Q: What is the target, and where does the binder sit?

A: It is NrdH-redoxin, from Archaea. The binder, an antibody Fv, sits against a helix and neighbouring loops that mix hydrophobic and acidic side chains.

Q: Here are the sequences, numbered sequentially along each chain rather than by an antibody scheme.

Target: MKVRIYTTPRCPKCKILKKFLARKGIQFEELNLEDSDVAAELIMRDVFDLTTPILEIGEKLYLEDDLFNNDELNVEKLERILK

Starting binder: VH: DVQLQESGPSLVKPSQTLSLTCSVTGDLVSGNAWSWIRKFPGNRLEYMGYVNRDGVAGYNPSLKSRISITRDTSKNQYYLDLNSVTTEDTATYYCANQMLVYWGQGTLVTVSA VL: DIVLTQSPATLSVTPGNSVSLSCRASQSITNFLHWYQQKSHESPRLLIKFASERMSGIPSRFSGSGSGTDFTLSINSVETEDFGMYFCQQFMKSLYTFGGGTKLEIK

Modelled complex:
Amino acid sequence: MKVRIYTTPRCPKCKILKKFLARKGIQFEELNLEDSDVAAELIMRDVFDLTTPILEIGEKLYLEDDLFNNDELNVEKLERILK
Amino acid sequence: DVQLQESGPSLVKPSQTLSLTCSVTGDLVSGNAWSWIRKFPGNRLEYMGYVNRDGVAGYNPSLKSRISITRDTSKNQYYLDLNSVTTEDTATYYCANQMLVYWGQGTLVTVSA
Amino acid sequence: DIVLTQSPATLSVTPGNSVSLSCRASQSITNFLHWYQQKSHESPRLLIKFASERMSGIPSRFSGSGSGTDFTLSINSVETEDFGMYFCQQFMKSLYTFGGGTKLEIK
């Protein structure tokens, strides 16, 4: 199962998500969305909101609004996604 | 090379529906996302919305339920319908790809009684 | 909505001089900003993508800089074909927005 997190520099929510995944023992690749090739790939996949973090599990993308309720990580949803 | 061309009426009466067609050559409408943008008198640009590669549309909330963006992949075209127009909808209308790199020539639509 | 504020609204310049155009975002948009040129009766032309990446075929006298909220388009040694409107555009959120534009005109 491929796990990727798309991040930007100085992103508090990115740090929160990475910490959560690490505490769950989940291996992940981190990609920088300020890299225009990385951002262009997501845009070509019809990602229309580039707010970080974005989580990819397998071939499915979860946007920041999927992962956070305001400024708080949606832990219950994430635990369901990761099952 | 990708080329886009707007077509449709240049004059529409208030309360009617403005309907425009974008014809695409050099790429497949089914393989991409496509946008409509308009420019008002006074040089203000407004992004109107898109239709994605699955045929799902997203719209500027300021246009609410007045707007519909659709496509016909067999004709390699996509469309703008704007209902209940007023003189404030007078603008030059552009079709463009999702990245806004390739733009049509634009078509001026005047809404006048 | 992410509001983009461009200044100045009008910039008068003698050809050969250099200018800078400002675009300021109401919230951080990272580097997710494009710069466009639009001459009278033409479509917008993408000059700079991702705040600083010049498009193929754009003269090297055009450059972009900035990240976060403050962005600059610079034109070294303005030429007569450079006069027209300049717009910034954000693409961080699906409701893309444009700045109000800067008109570059001959002094």

What kind of evidence is there?

A: All structures and binding effects here are computed; none is measured.

Q: Does light T30I weaken or strengthen the binder's grip?

A: Neither; the predicted grip is essentially unchanged. Threonine and isoleucine both rest against target Thr8 and Glu34, so the hydroxyl seems dispensable. The starting design remains the current lead.

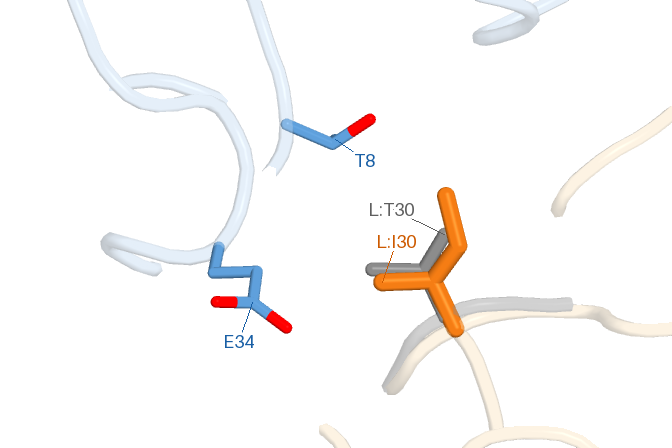
Light T30I beside target Thr8 and Glu34, with the old side chain gray, the new one orange and target residues blue. Dashes in these pictures mark polar contacts in a single prediction; the text follows the consensus of the predictions, so the two can differ.

Q: True or false: light M92L boosts affinity.

A: True, predicted affinity goes up. The backbone hydrogen bond with target Leu50 persists, and leucine adds packing against that residue. Its branched hydrocarbon probably fits this hydrophobic neighbour better. This variant becomes the current lead.

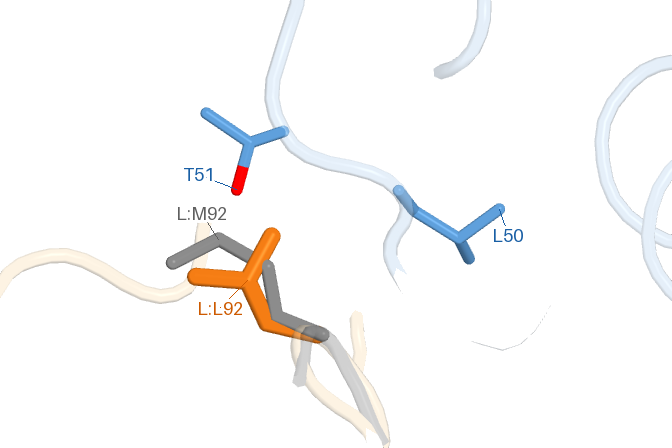
Light M92L beside target Leu50 and Thr51.

Q: Can you tell me whether heavy D54K improves or worsens binding?

A: It improves predicted binding. Aspartate puts a negative charge near target Asp46, whereas lysine only grazes that residue, so the gain likely comes from relieving repulsion. Although light Phe91 loses contact with target Ile43, the substitution joins the current lead.

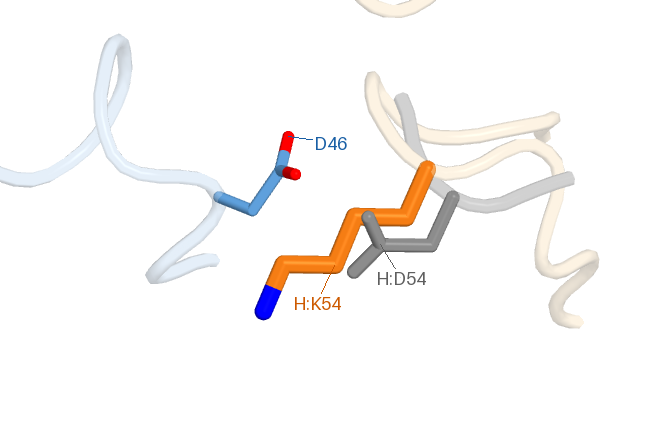
Heavy D54K beside target Asp46.

Q: Would heavy R53L hurt how the binder sticks?

A: Yes, it's predicted to hurt badly. Arginine forms a salt bridge with target Asp46 and hydrogen bonds to the backbone of target Ile43 and Met44. Leucine keeps the packing and main-chain bond to Asp46, but its side chain cannot make polar links, which probably explains the loss. Arginine stays.

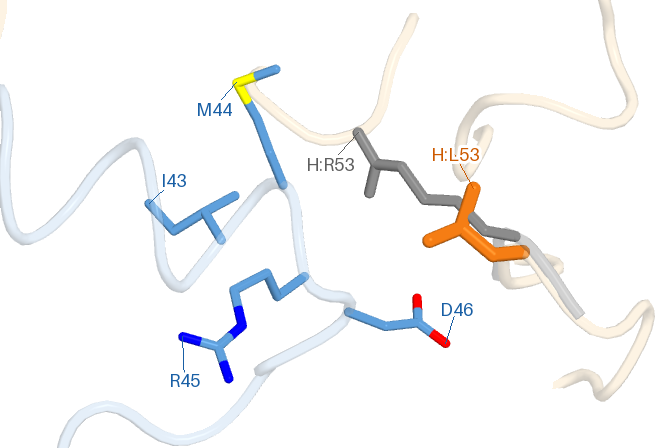
Heavy R53L beside target Ile43, Met44, Arg45 and Asp46.

Q: Does light L92K make the grip weaker or stronger?

A: Neither, as modelled. Lysine retains the backbone bond with target Leu50 but leans on target Thr51 instead, while light Phe91 regains target Ile43. These changes may balance out, and the current lead keeps leucine.

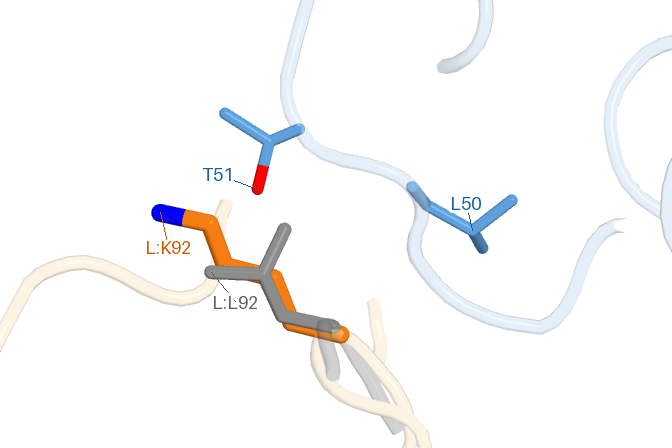
Light L92K beside target Leu50 and Thr51.

Q: True or false: light L92I raises affinity.

A: False; predicted affinity stays level. Isoleucine preserves the backbone bond with target Leu50 but loses the packing there. A new hydrogen bond from light Lys93 to target Thr51 may compensate. The current lead is unchanged.

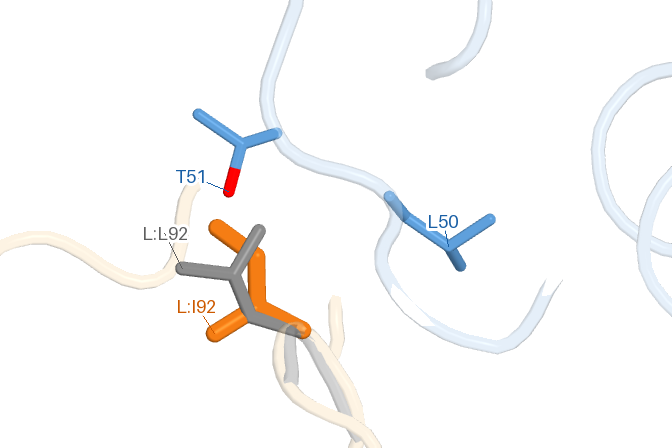
Light L92I beside target Leu50 and Thr51.

Q: Does heavy R53K improve or worsen binding?

A: Neither; it looks neutral in the prediction. Lysine loses the salt bridge and the bond to target Ile43, yet still bonds to target Met44's backbone and, through its own backbone, to target Asp46. Set beside leucine, this suggests that side-chain hydrogen bonding matters more than the salt bridge. The current lead keeps arginine.

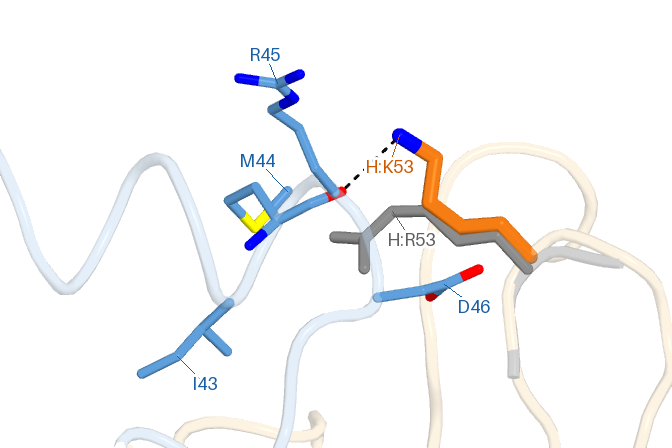
Heavy R53K beside target Ile43, Met44, Arg45 and Asp46.

Q: Would heavy Y50I + heavy R53Q + light S94P hurt binding?

A: Yes, the predicted loss is large. Heavy Ile50 still touches target Phe48, but without an aromatic ring. Heavy Gln53 trades the salt bridge with target Asp46 for a hydrogen bond. Light Pro94, lacking an amide hydrogen, loses serine's backbone bond with Phe48. Heavy Gln98 also leaves Phe48, though light Tyr96 gains a bond to its backbone. This variant alone cannot apportion the blame, and it is dropped.

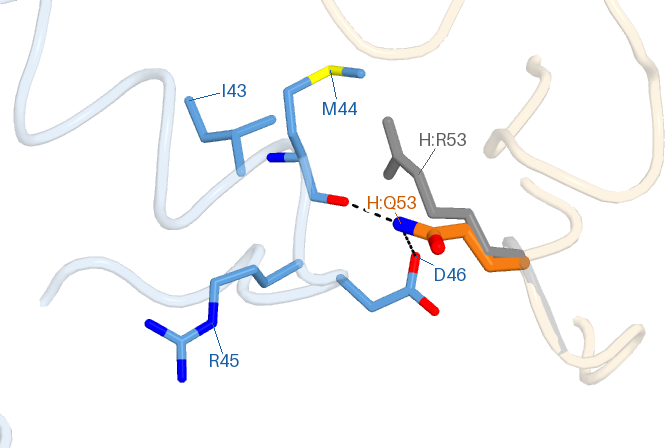
Heavy R53Q beside target Ile43, Met44, Arg45 and Asp46.

Q: Does heavy Y50I alone weaken or strengthen the grip?

A: It greatly weakens the predicted grip, even as heavy Gln98 gains contacts with target Ile43. Both tyrosine and isoleucine touch target Phe48, so the contacts alone don't explain it; plausibly, a broad ring supports phenylalanine better. This substitution could account for the previous loss, without clearing the other two. Tyrosine stays.

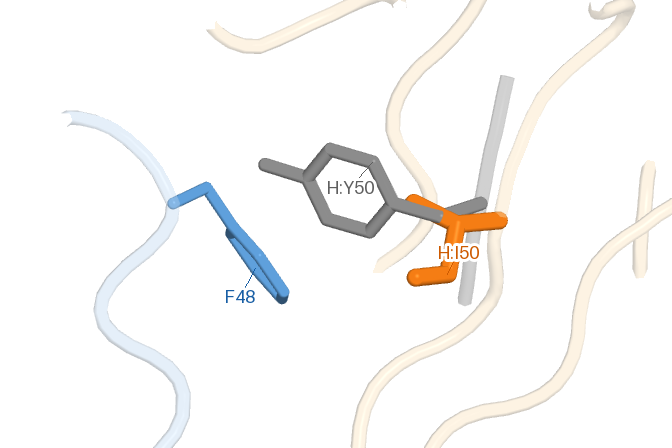
Heavy Y50I beside target Phe48.

Q: True or false: heavy Q98P increases affinity.

A: False; computed affinity goes down. Glutamine lies against target Phe48, whereas proline meets target Met44, and heavy Asn52 loses Phe48 too. New packing elsewhere on target Ala40 and Ile43 apparently cannot make up for uncovering that ring. The variant is set aside.

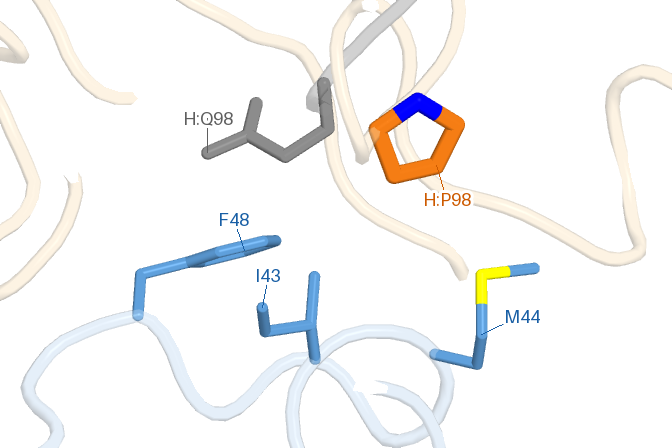
Heavy Q98P beside target Ile43, Met44 and Phe48.

Q: Can you tell me whether heavy A33L + heavy Y50F + light F91V improves or worsens binding?

A: It sharply worsens predicted binding. In the current lead, heavy Ala33 and Tyr50 contact target Phe48, and light Phe91 contacts target Leu50. The variant cannot be placed reliably on the target, so its contacts are unknown and no single substitution can be blamed. None is kept.

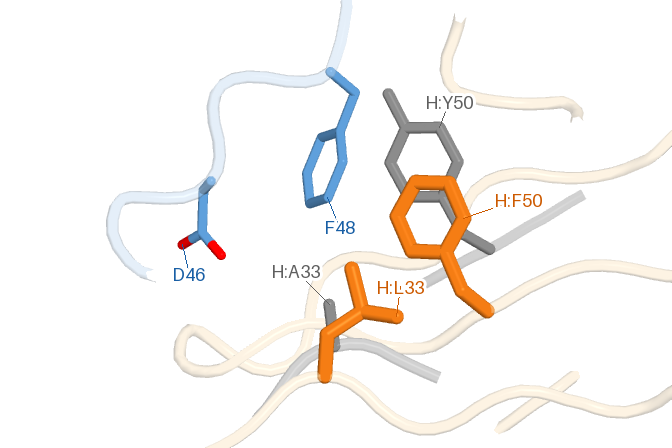
Heavy A33L + heavy Y50F beside target Asp46 and Phe48.

Q: Would heavy R53T + light T30V + light S94Q hurt how the binder sticks?

A: No, it's actually predicted to help. Heavy Thr53 gives up arginine's salt bridge and its bonds to the target backbone, but hydrogen bonds to target Asp46 through both side chain and main chain. Light Val30 still meets target Thr8 and Glu34, and light Gln94 preserves the backbone bond and packing with target Phe48. Light Lys93 gains target Asp49, while heavy Ala33 loses Phe48. The credit cannot be divided, and all three enter the current lead.

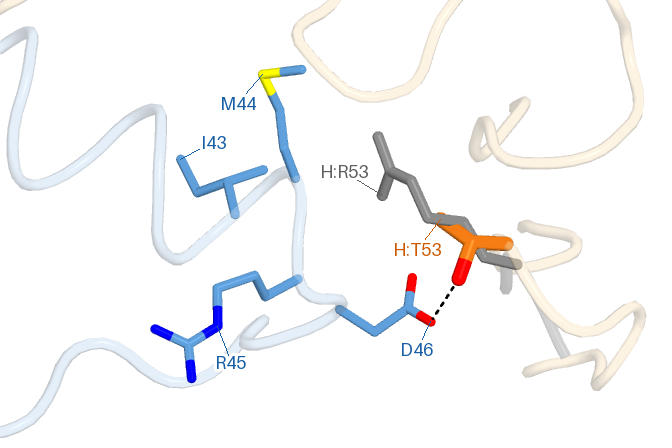
Heavy R53T beside target Ile43, Met44, Arg45 and Asp46.

Q: Does light F32I loosen or tighten the grip?

A: It loosens the modelled grip considerably. Isoleucine still reaches target Leu33 and Leu50, but the larger, flat phenylalanine may fill the space by these leucines more fully. Light Lys93 also loses target Asp49. Phenylalanine stays.

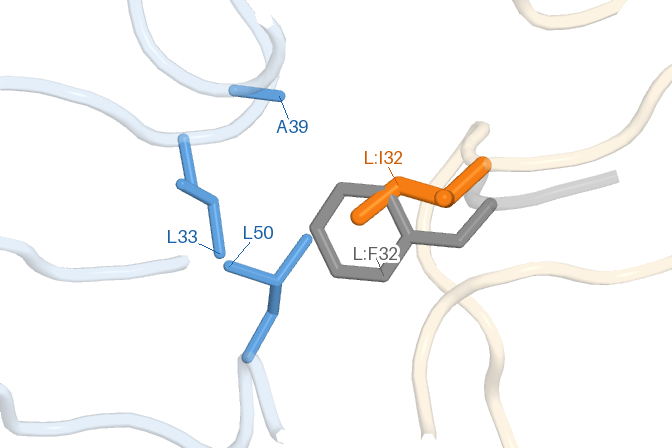
Light F32I beside target Leu33, Ala39 and Leu50.

Q: True or false: heavy T53V + light N31D + light Y96K boosts affinity.

A: False; predicted affinity falls steeply. No trustworthy bound arrangement emerges, so explanations are tentative. Valine lacks the hydroxyl that bonds to target Asp46, aspartate brings negative charge where asparagine bonds to the backbone of acidic target Glu34, and lysine replaces a tyrosine that just brushes target Phe48. Any could contribute, and the current lead stands.

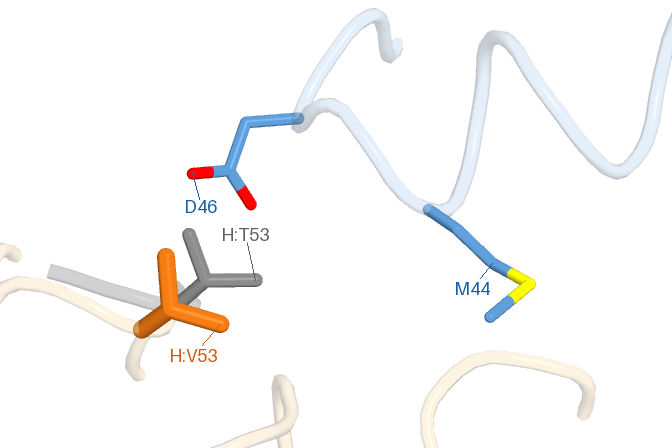
Heavy T53V, laid onto the earlier design's pose, beside target Met44 and Asp46.

Q: Does light L92V improve or worsen binding?

A: It worsens predicted binding. Valine holds the backbone bond with target Leu50 but loses the packing, and light Lys93 exchanges contact with target Asp49 for a bond to target Thr51. Isoleucine loses the same packing harmlessly in an earlier lead, so valine's smaller size or the changed surroundings may matter. Leucine stays.

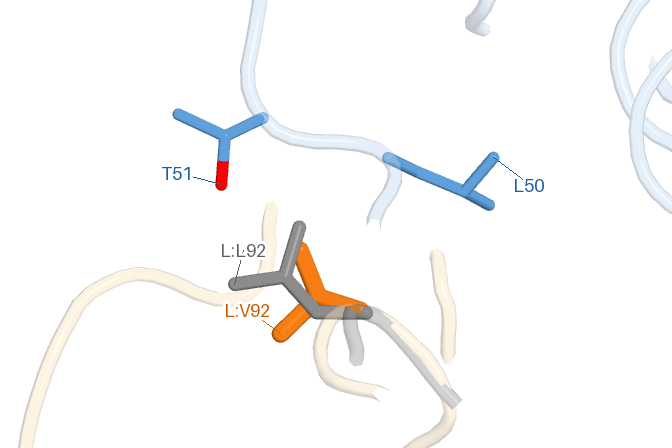
Light L92V beside target Leu50 and Thr51.

Q: Would heavy N52R hurt binding?

A: Yes, it's expected to hurt severely. Asparagine nestles against target Asp46 and Phe48. Arginine gains a salt bridge with Asp46 but loses that packing, while heavy Tyr50 loses Phe48 and heavy Thr53 its backbone bond to Asp46. The long side chain probably disrupts a close fit, and it is not kept.

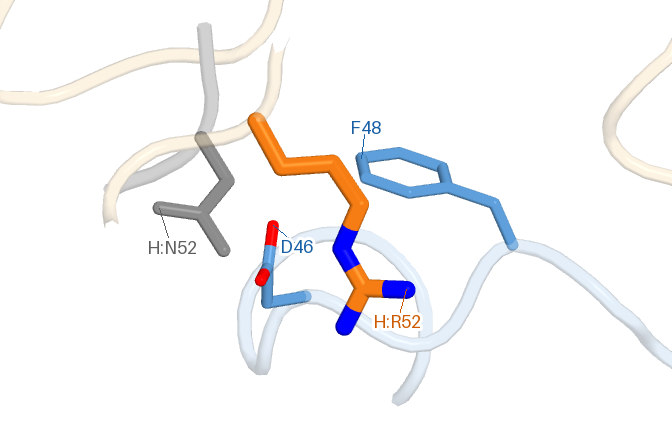
Heavy N52R beside target Asp46 and Phe48.

Q: Which design comes out best overall?

A: The one carrying heavy R53T + heavy D54K + light T30V + light M92L + light S94Q. It is predicted to bind far better than the start, with a confidently modelled interface.

Final binder: VH: DVQLQESGPSLVKPSQTLSLTCSVTGDLVSGNAWSWIRKFPGNRLEYMGYVNTKGVAGYNPSLKSRISITRDTSKNQYYLDLNSVTTEDTATYYCANQMLVYWGQGTLVTVSA VL: DIVLTQSPATLSVTPGNSVSLSCRASQSIVNFLHWYQQKSHESPRLLIKFASERMSGIPSRFSGSGSGTDFTLSINSVETEDFGMYFCQQFLKQLYTFGGGTKLEIK

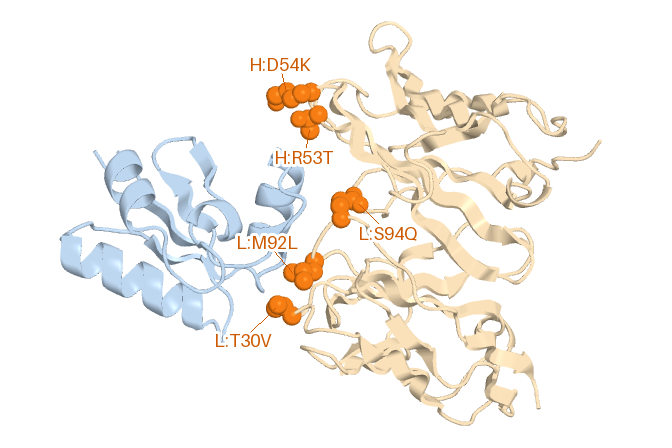
The whole final complex, with the target pale blue, the binder pale orange and side chains that differ from the start as orange spheres.

Q: What does this target want from a binder?

A: The predictions favor aromatic rings on its hydrophobic residues: heavy Tyr50 against target Phe48, supported by heavy Asn52 and Gln98, and light Phe32 against target Leu33 and Leu50. Light positions 92 and 94 bond to the target's backbone. Leucine suits 92, with lysine and isoleucine comparable where tried, and light position 30 appears tolerant.

Near target Asp46, they favor a hydrogen-bonding side chain at heavy 53 and no negative charge at heavy 54; a salt bridge seems optional. They argue against isoleucine in place of either ring, leucine at heavy 53, proline at heavy 98, valine at light 92, and arginine at heavy 52, where a charge pair comes at the expense of packing around target Phe48.